How does a small helical protein grip a run of prolines? Proline has no backbone NH to donate, so such a stretch offers only carbonyl oxygens and shallow nonpolar rings. In our target, a Caudovirales tail fiber assembly protein from Morganellaceae, the run lies between acidic residues and a helix that mixes charged and aliphatic side chains.

The target sequence is: MPPIGKILSSGEDGLPCWEDPPPPTKEELISIAEIQRKQFISLANKEITPLADAVELDIATDEETLLFKEWKKYRVMLNRVDTSKAPGIDWPIQPLS

The starting minibinder, of 63 residues, is: SIKEILEKALKRTIKAALIIYKRIEELKKQGKDKGSDEFYNNLLTYLKLWLAIQALKKLIKEQ

Modelled complex:
Amino acid sequence: MPPIGKILSSGEDGLPCWEDPPPPTKEELISIAEIQRKQFISLANKEITPLADAVELDIATDEETLLFKEWKKYRVMLNRVDTSKAPGIDWPIQPLS
Amino acid sequence: SIKEILEKALKRTIKAALIIYKRIEELKKQGKDKGSDEFYNNLLTYLKLWLAIQALKKLIKEQ
């Protein structure tokens, strides 16, 4: 597709000669989504670990028990996300901590 | 004017996006387009800048 806009520079190798930067590719958007999901899962794991310990030891507060279940549900939903649909991903809502 | 402020911001944002685009292309040539924090951070930055450019263009058109 021809570029839209003005030429910004002399047209050096690998650099656009126009002012309008190209959109990210589908592959690049999928890569971002995959890393985002990995980061969300990592956060969920960190939140779950101490809550699971408290529940297992029967010393969890009611709030901690609720958060434990909410974070596990969040992690389940994250693992089900189809990143190939980027950028139109409906991310599950992160629990409040 | 508001239009002049937006046009100045658009110019700066485009310049920043092209710098990041160039860095991304350099990283691809080096084979660092997988598993690299630098590649991911640049790619995420590019997406944000590109989205900001689209938003600024829309606002300028509405002036």
């Amino acid at each position: 597709m021809p570029p839209i806009g003005k030429i910004l520079s002399s047209g050096e190798d690998g650099l656009p000669c126009w002012e309008d930067p190209p959109p990210p590719t589908k592959e690049e958007l999928i890569s971002i989504a995959e890393i985002q999901r990995k980061q969300f899962i990592s956060l969920a794991n960190k939140e779950i670990t101490p809550l699971a310990d408290a529940v297992e030891l029967d010393i969890a507060t009611d709030e901690e028990t609720l958060l434990f279940k909410e974070w596990k549900k969040y992690r389940v939903m994250l693992n089900r996300v189809d990143t190939s649909k980027a950028p139109g991903i409906d991310w599950p809502i992160q629990p409040l901590s | 004017s508001i239009k002049e402020i937006l046009e100045k911001a658009l110019k700066r944002t485009i310049k920043a996006a092209l710098i990041i685009y160039k860095r991304i292309e350099e990283l691809k040539k080096q084979g660092k387009d997988k598993g690299s924090d630098e590649f991911y951070n640049n790619l995420l930055t590019y997406l944000k800048l590109w989205l900001a450019i689209q938003a600024l263009k829309k606002l300028i058109k509405e002036q």

The structures and binding effects described here, however plausible, are predictions and have not been measured.

At the start, binder residues Ile14, Ala17, Leu18 and Tyr21 in helix 1, and Tyr46, Trp50 and Ile53 in helix 2, surround the target's Pro21 to Pro24. Binder residues Tyr40, Leu43 and Leu47 meet the adjoining target helix. Each step alters the working design, the best binder so far, and only improvements are kept.

We begin with A17G/L18W/K57H. Binder Ala17 and Leu18 both rest on target Pro21, while Lys57 forms a salt bridge with target Asp20. When these changes are applied, predicted contact with the target strengthens, and this becomes the working design. The new Trp18 spreads over target Pro16, Asp20, Pro21 and Pro22 and hydrogen-bonds to the backbone of target Glu19. Gly17 only grazes target Pro21, His57 hydrogen-bonds to target Asp20, and binder Trp50 loses its hydrogen bond to the target backbone. The broad indole plausibly suits the proline rings, though its share of the gain is not isolated.

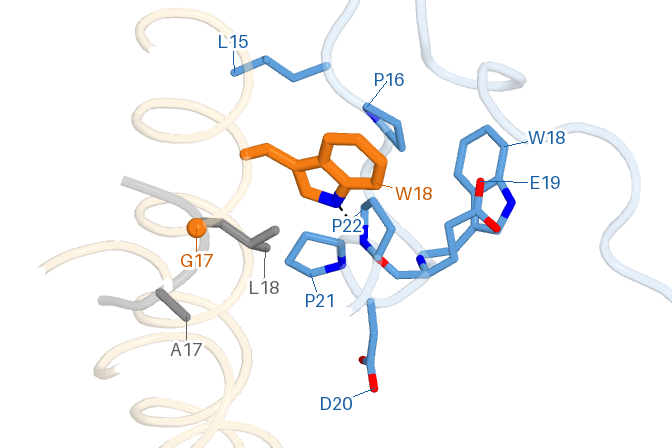
L18W and A17G beside target Pro16 and Glu19 to Pro22, with old side chains gray, new ones orange and target residues blue. These views use one predicted model apiece and draw its polar contacts as dashes; a bond that most other predictions lack is treated as absent in the text.

In Y40E/L43V, the outgoing Tyr40 touches target Ile32 and Ile35, and Leu43 touches target Glu28 and Ile32. If the pair is changed, modelled binding is likely to be comparable. The pose shifts, and Glu40 gives up target Ile32 but pairs with target Lys38, while Val43 keeps the leucine's partners. Gains and losses may cancel.

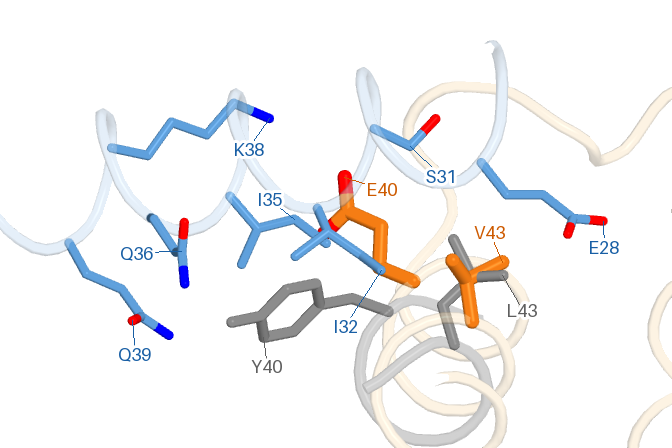
Y40E and L43V near target Glu28, Ile32, Ile35 and Lys38.

Binder Tyr40 lies on the two target isoleucines, Leu47 on target Pro24, Leu29 and Ile32, and Gln54 just reaches target Asp20. Consider Y40K/L47K/Q54I, which tends to leave predicted binding alone. Lys40 retains target Ile35, Lys47 retains target Leu29 and Ile32, and Ile54 finds no lasting partner. Lysine's methylene groups can probably stand in for some nonpolar surface.

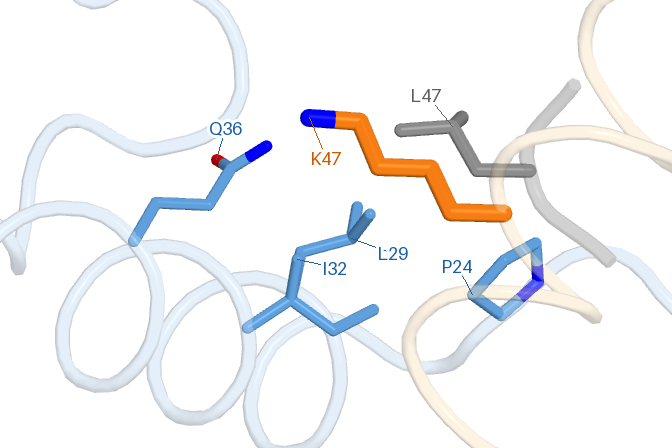
L47K with target Pro24, Leu29 and Ile32.

Y40I/Y46F/W50V replaces three binder aromatics. Tyr40 meets the target helix, Tyr46 lies against target Pro21 and Pro24 while hydrogen-bonding to the backbone of target Pro22, and Trp50 covers target Pro23 and Pro24. It would seem that this step leaves computed affinity lower. Phe46 and Val50 still reach their prolines, but the hydrogen bond is gone, Ile40 holds only target Ile35, and binder Ile14 leaves target Pro21. The missing hydroxyl and the smaller surface at position 50 are both reasonable suspects.

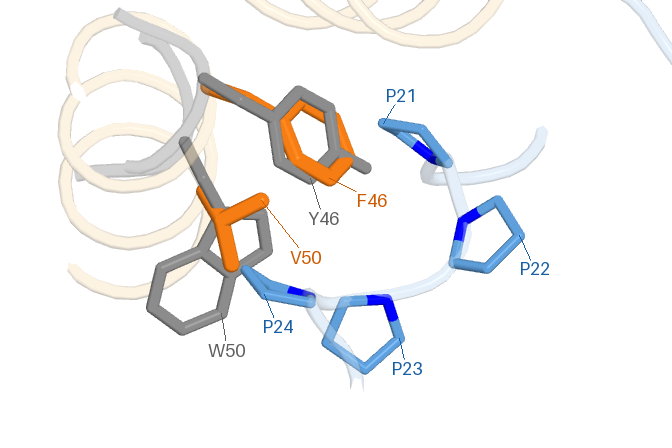
Y46F and W50V along target Pro21 to Pro24.

Next comes I19E/W50E. Binder Ile19 brushes target Leu15, and Trp50 sits on target Pro23 and Pro24. When both changes are applied, modelled contact should weaken sharply. The binder can no longer be placed reliably, so new contacts cannot be described. A carboxylate is presumably a poor replacement for an indole against proline rings, although Glu19 in the binder may also contribute.

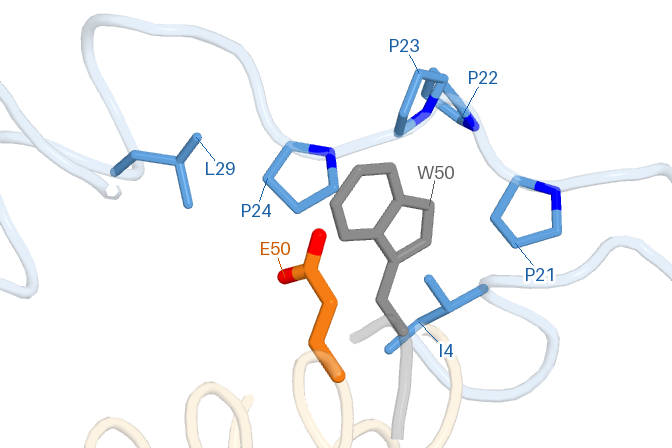
W50E with target Pro21 to Pro24 and Leu29.

K32R alters a lysine in the binder's loop that has no stable contact with the target. If it is made, predicted binding is likely to be similar. Arg32 finds no partner either, as we might expect so far from the interface.

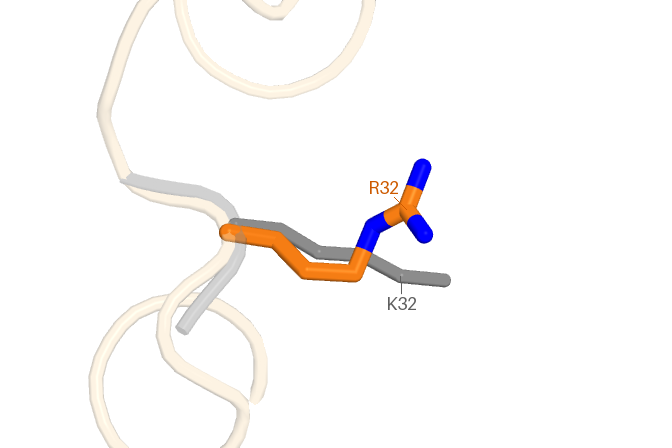
K32R, with the old binder laid onto the new pose and no target residue near enough to draw.

Binder Lys11, in helix 1, also lacks a regular partner. Consider K11R, which is expected to leave binding alone. Arg11 skims target Gly5, and binder Leu47 slips off target Pro24. Neither difference appears to matter much.

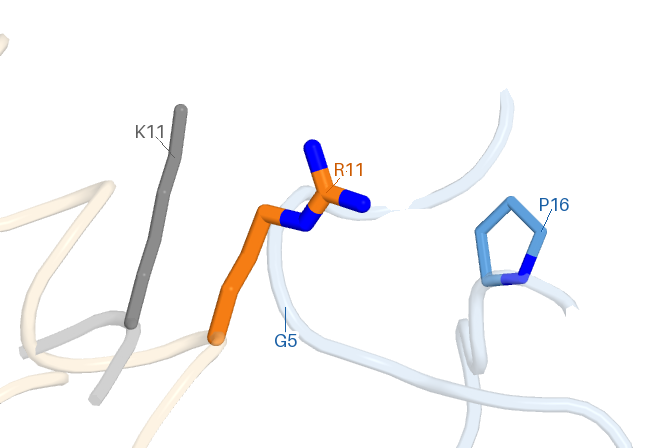
K11R near target Gly5 and Pro16.

In K22E/L43M/L47A, binder Lys22 starts against target Leu15, Leu43 against target Glu28 and Ile32, and Leu47 against target Pro24, Leu29 and Ile32. It would seem that these changes leave predicted affinity lower. Met43 keeps its partners, but Glu22 disengages and Ala47 hardly reaches the target. As the pose shifts, binder Trp18 exchanges target Pro16 for the target's Gly5 and Trp18. Lost packing at positions 22 and 47 is a likely cost.

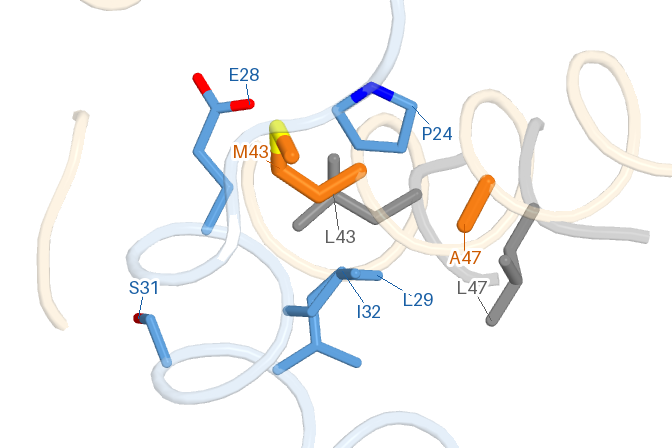
L43M and L47A with target Pro24, Glu28, Leu29 and Ile32.

K28F/Y40N/L44Y involves binder Lys28, which forms a salt bridge with target Glu28, Tyr40 on target Ile32 and Ile35, and Leu44, at the fringe of target Ile32. When it is applied, contact with the target is predicted to weaken. Phe28 makes no lasting contact, Asn40 keeps only target Ile35, and Tyr44 settles on target Ile32. Losing the salt bridge may be responsible, but this step does not separate the changes.

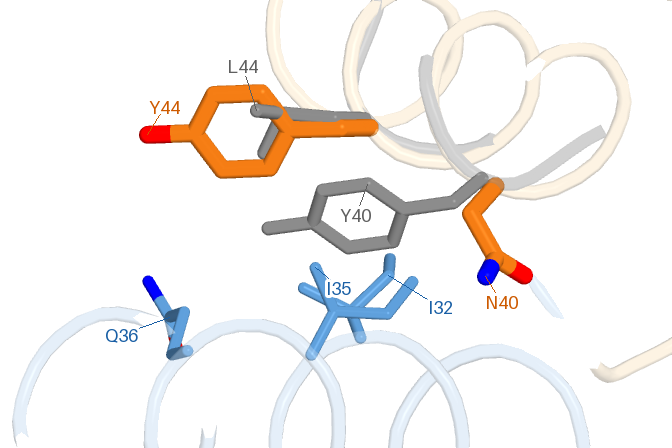
Y40N and L44Y near target Ile32, Ile35 and Gln36, with the old binder laid onto the new pose.

G17V/Y46W returns us to the prolines, where binder Gly17 lightly touches target Pro21 and Tyr46 supplies both packing and a hydrogen bond to the target backbone. If these changes are made, computed binding is likely to be far poorer. No dependable arrangement of the complex emerges. Both replacements add bulk near target Pro21, so crowding is a plausible cause, and either could produce it.

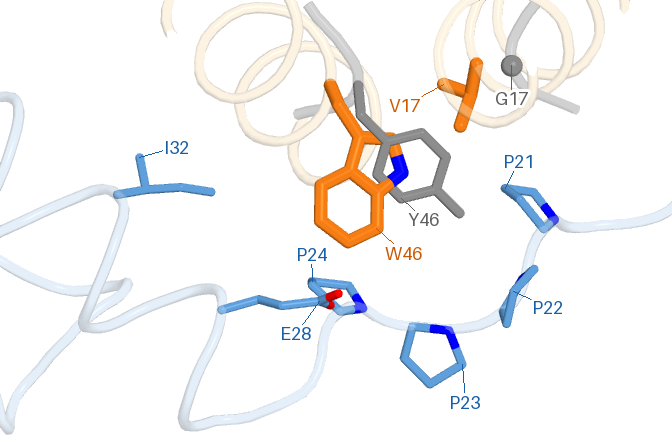
Y46W and G17V around target Pro21 to Pro24.

Binder Tyr40 still rests on target Ile32 and Ile35. Consider Y40D, which is predicted to improve binding and so enters the working design. Asp40 touches only target Ile35. Elsewhere, binder Lys34 gains a salt bridge with target Glu34 and Leu44 reaches target Ile35, while Ile14 and Leu47 lose some packing. A small resettling along the target helix may help, but the contacts do not fully explain the gain. Negative charge is no guarantee, since glutamate here, alongside L43V, brings no benefit.

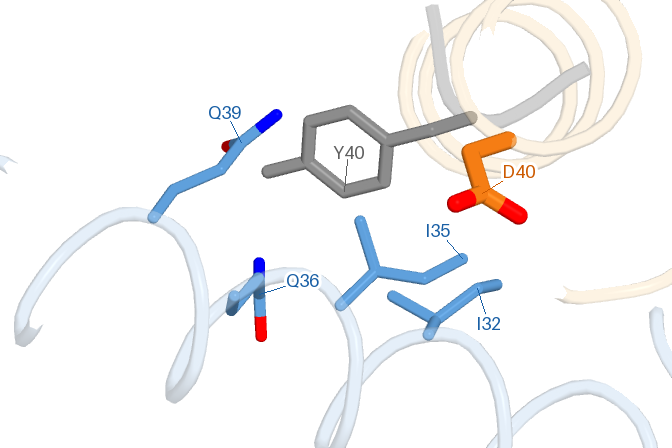
Y40D with target Ile32, Ile35, Gln36 and Gln39.

For N41K/L47F, binder Asn41 has no regular partner and Leu47 now touches just target Ile32. It would seem that the pair leaves modelled affinity where it was. Lys41 stays free, Phe47 adds target Leu29, and binder Ile14 meets target Asp20 and Pro21. Added contact evidently need not mean a better design.

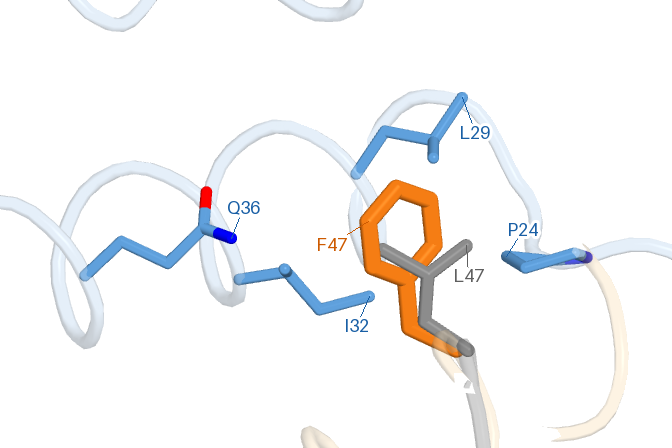
L47F beside target Pro24, Leu29 and Ile32.

K11R now appears in the Asp40 background, where binder Lys11 grazes target Cys17. When it is applied, predicted binding should persist unchanged. Arg11 holds nothing consistently, and binder Lys22 loses target Leu15. Position 11 again looks peripheral.

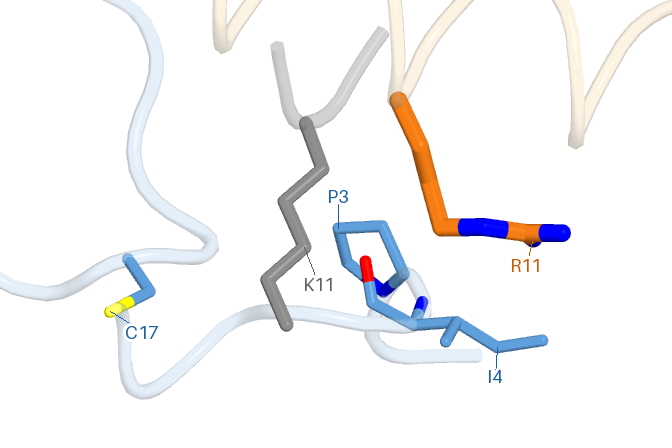
K11R near target Pro3, Ile4 and Cys17.

L47M replaces the binder leucine that lies on target Ile32. If it is made, binding is expected to be comparable. Like phenylalanine, Met47 reaches both target Leu29 and Ile32, suggesting that this patch accepts several shapes of long side chain.

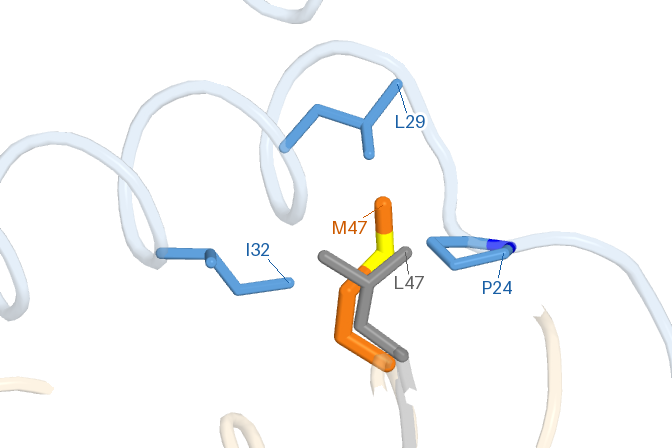
L47M with target Pro24, Leu29 and Ile32.

Binder Tyr21 leans on target Pro22. Consider Y21W, which tends to leave computed binding alone. Trp21 keeps that proline and adds target Leu15, while binder Leu43 gains target Ile35. The smaller ring may already supply most of the useful packing.

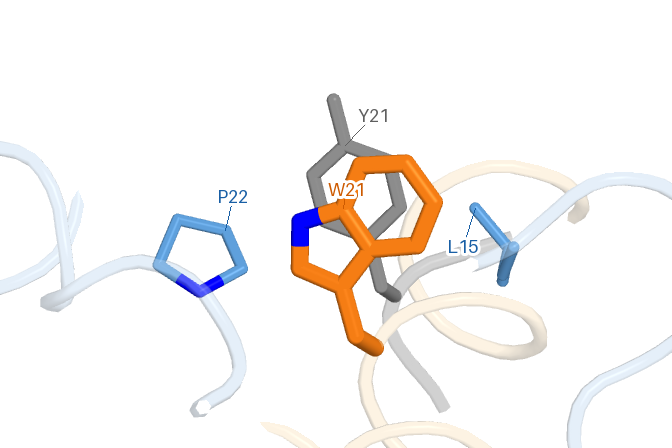
Y21W beside target Leu15 and Pro22.

K34R changes the binder loop lysine that pairs with target Glu34. It would seem that this leaves predicted affinity about the same. Arg34 does not maintain the salt bridge, and binder Lys22 leaves target Leu15. That bridge is therefore probably worth little, and is unlikely to explain the benefit of Y40D by itself.

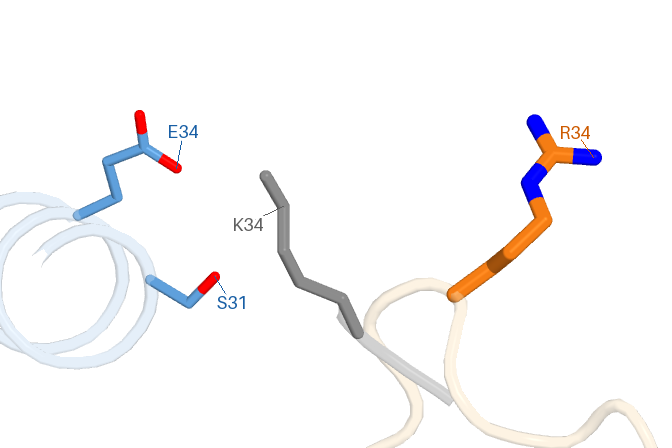
K34R near target Ser31 and Glu34.

Y46H replaces the binder tyrosine that touches target Pro21 and Pro24 and hydrogen-bonds to the backbone of target Pro22. When it is applied, modelled binding should hold steady. His46 loses target Pro21 but keeps the other interactions, binder Leu47 regains target Pro24 and Leu29, and the salt bridge from binder Lys34 disappears. Phenylalanine cannot donate this hydrogen bond, which hints that it matters, though Y46F comes only with other changes.

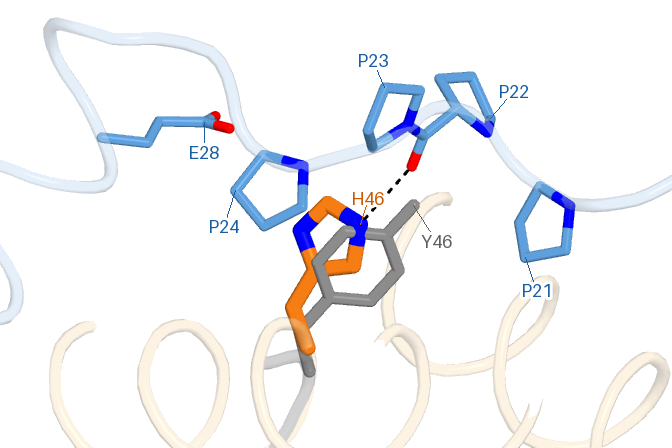
Y46H along target Pro21 to Pro24.

In Y21R/K22N, binder Tyr21 starts on target Pro22 and Lys22 on target Leu15. If both changes are made, predicted binding is likely to be better, and they join the working design. Arg21 preserves the proline contact and adds a salt bridge with target Glu28. Asn22 meets target Ile4, while binder Trp18 loses target Pro16. Arginine plausibly helps by combining a nonpolar stem with a complementary charge, but the credit belongs to the pair.

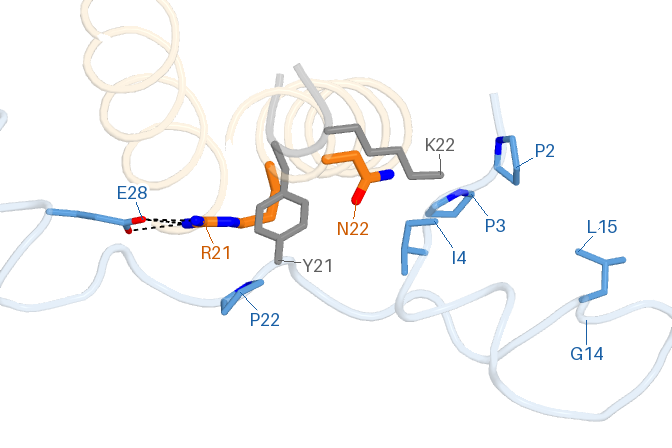
K22N and Y21R with target Ile4, Leu15, Pro22 and Glu28.

The best design thus carries A17G/L18W/Y21R/K22N/Y40D/K57H. It is predicted to bind far better than the start, with a confidently modelled interface.

Its sequence is: SIKEILEKALKRTIKAGWIIRNRIEELKKQGKDKGSDEFDNNLLTYLKLWLAIQALHKLIKEQ

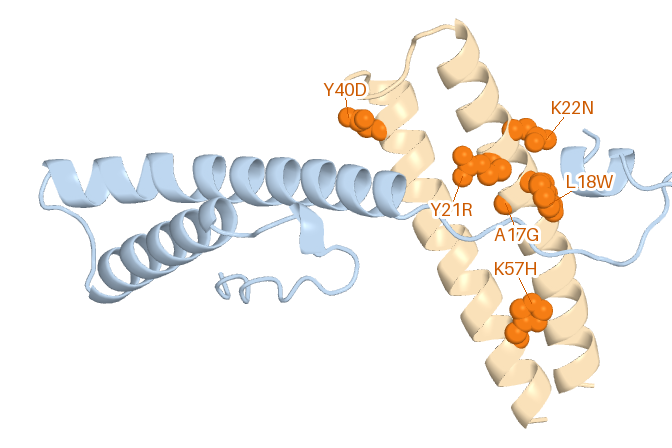
The whole final complex, with the target pale blue, the binder pale orange and side chains that differ from the start as orange spheres.

What does this target want? The predictions favor aromatic side chains around its proline run: tryptophan at binder positions 18 and 50, and at 46 a modest ring that donates a hydrogen bond, either tyrosine or histidine. Binder Ile14 and Ile53 complete the packing on target Pro21, position 17 stays small, and His57 supplies a polar partner for target Asp20.

Along the target helix, they favor positive side chains at binder positions 21 and 28 facing target Glu28, aspartate at 40, and aliphatic surface at 43, 44 and 47 against target Ile32 and Ile35. Position 47 tolerates several long side chains, and exchanging lysine for arginine at 11, 32 or 34 offers nothing. The warnings all come from combined changes and are correspondingly less certain: avoid a small or acidic residue at 50, added bulk at 17 and 46 together, loss of the donor at 46 or the charge at 28, and alanine at 47 alongside glutamate at 22.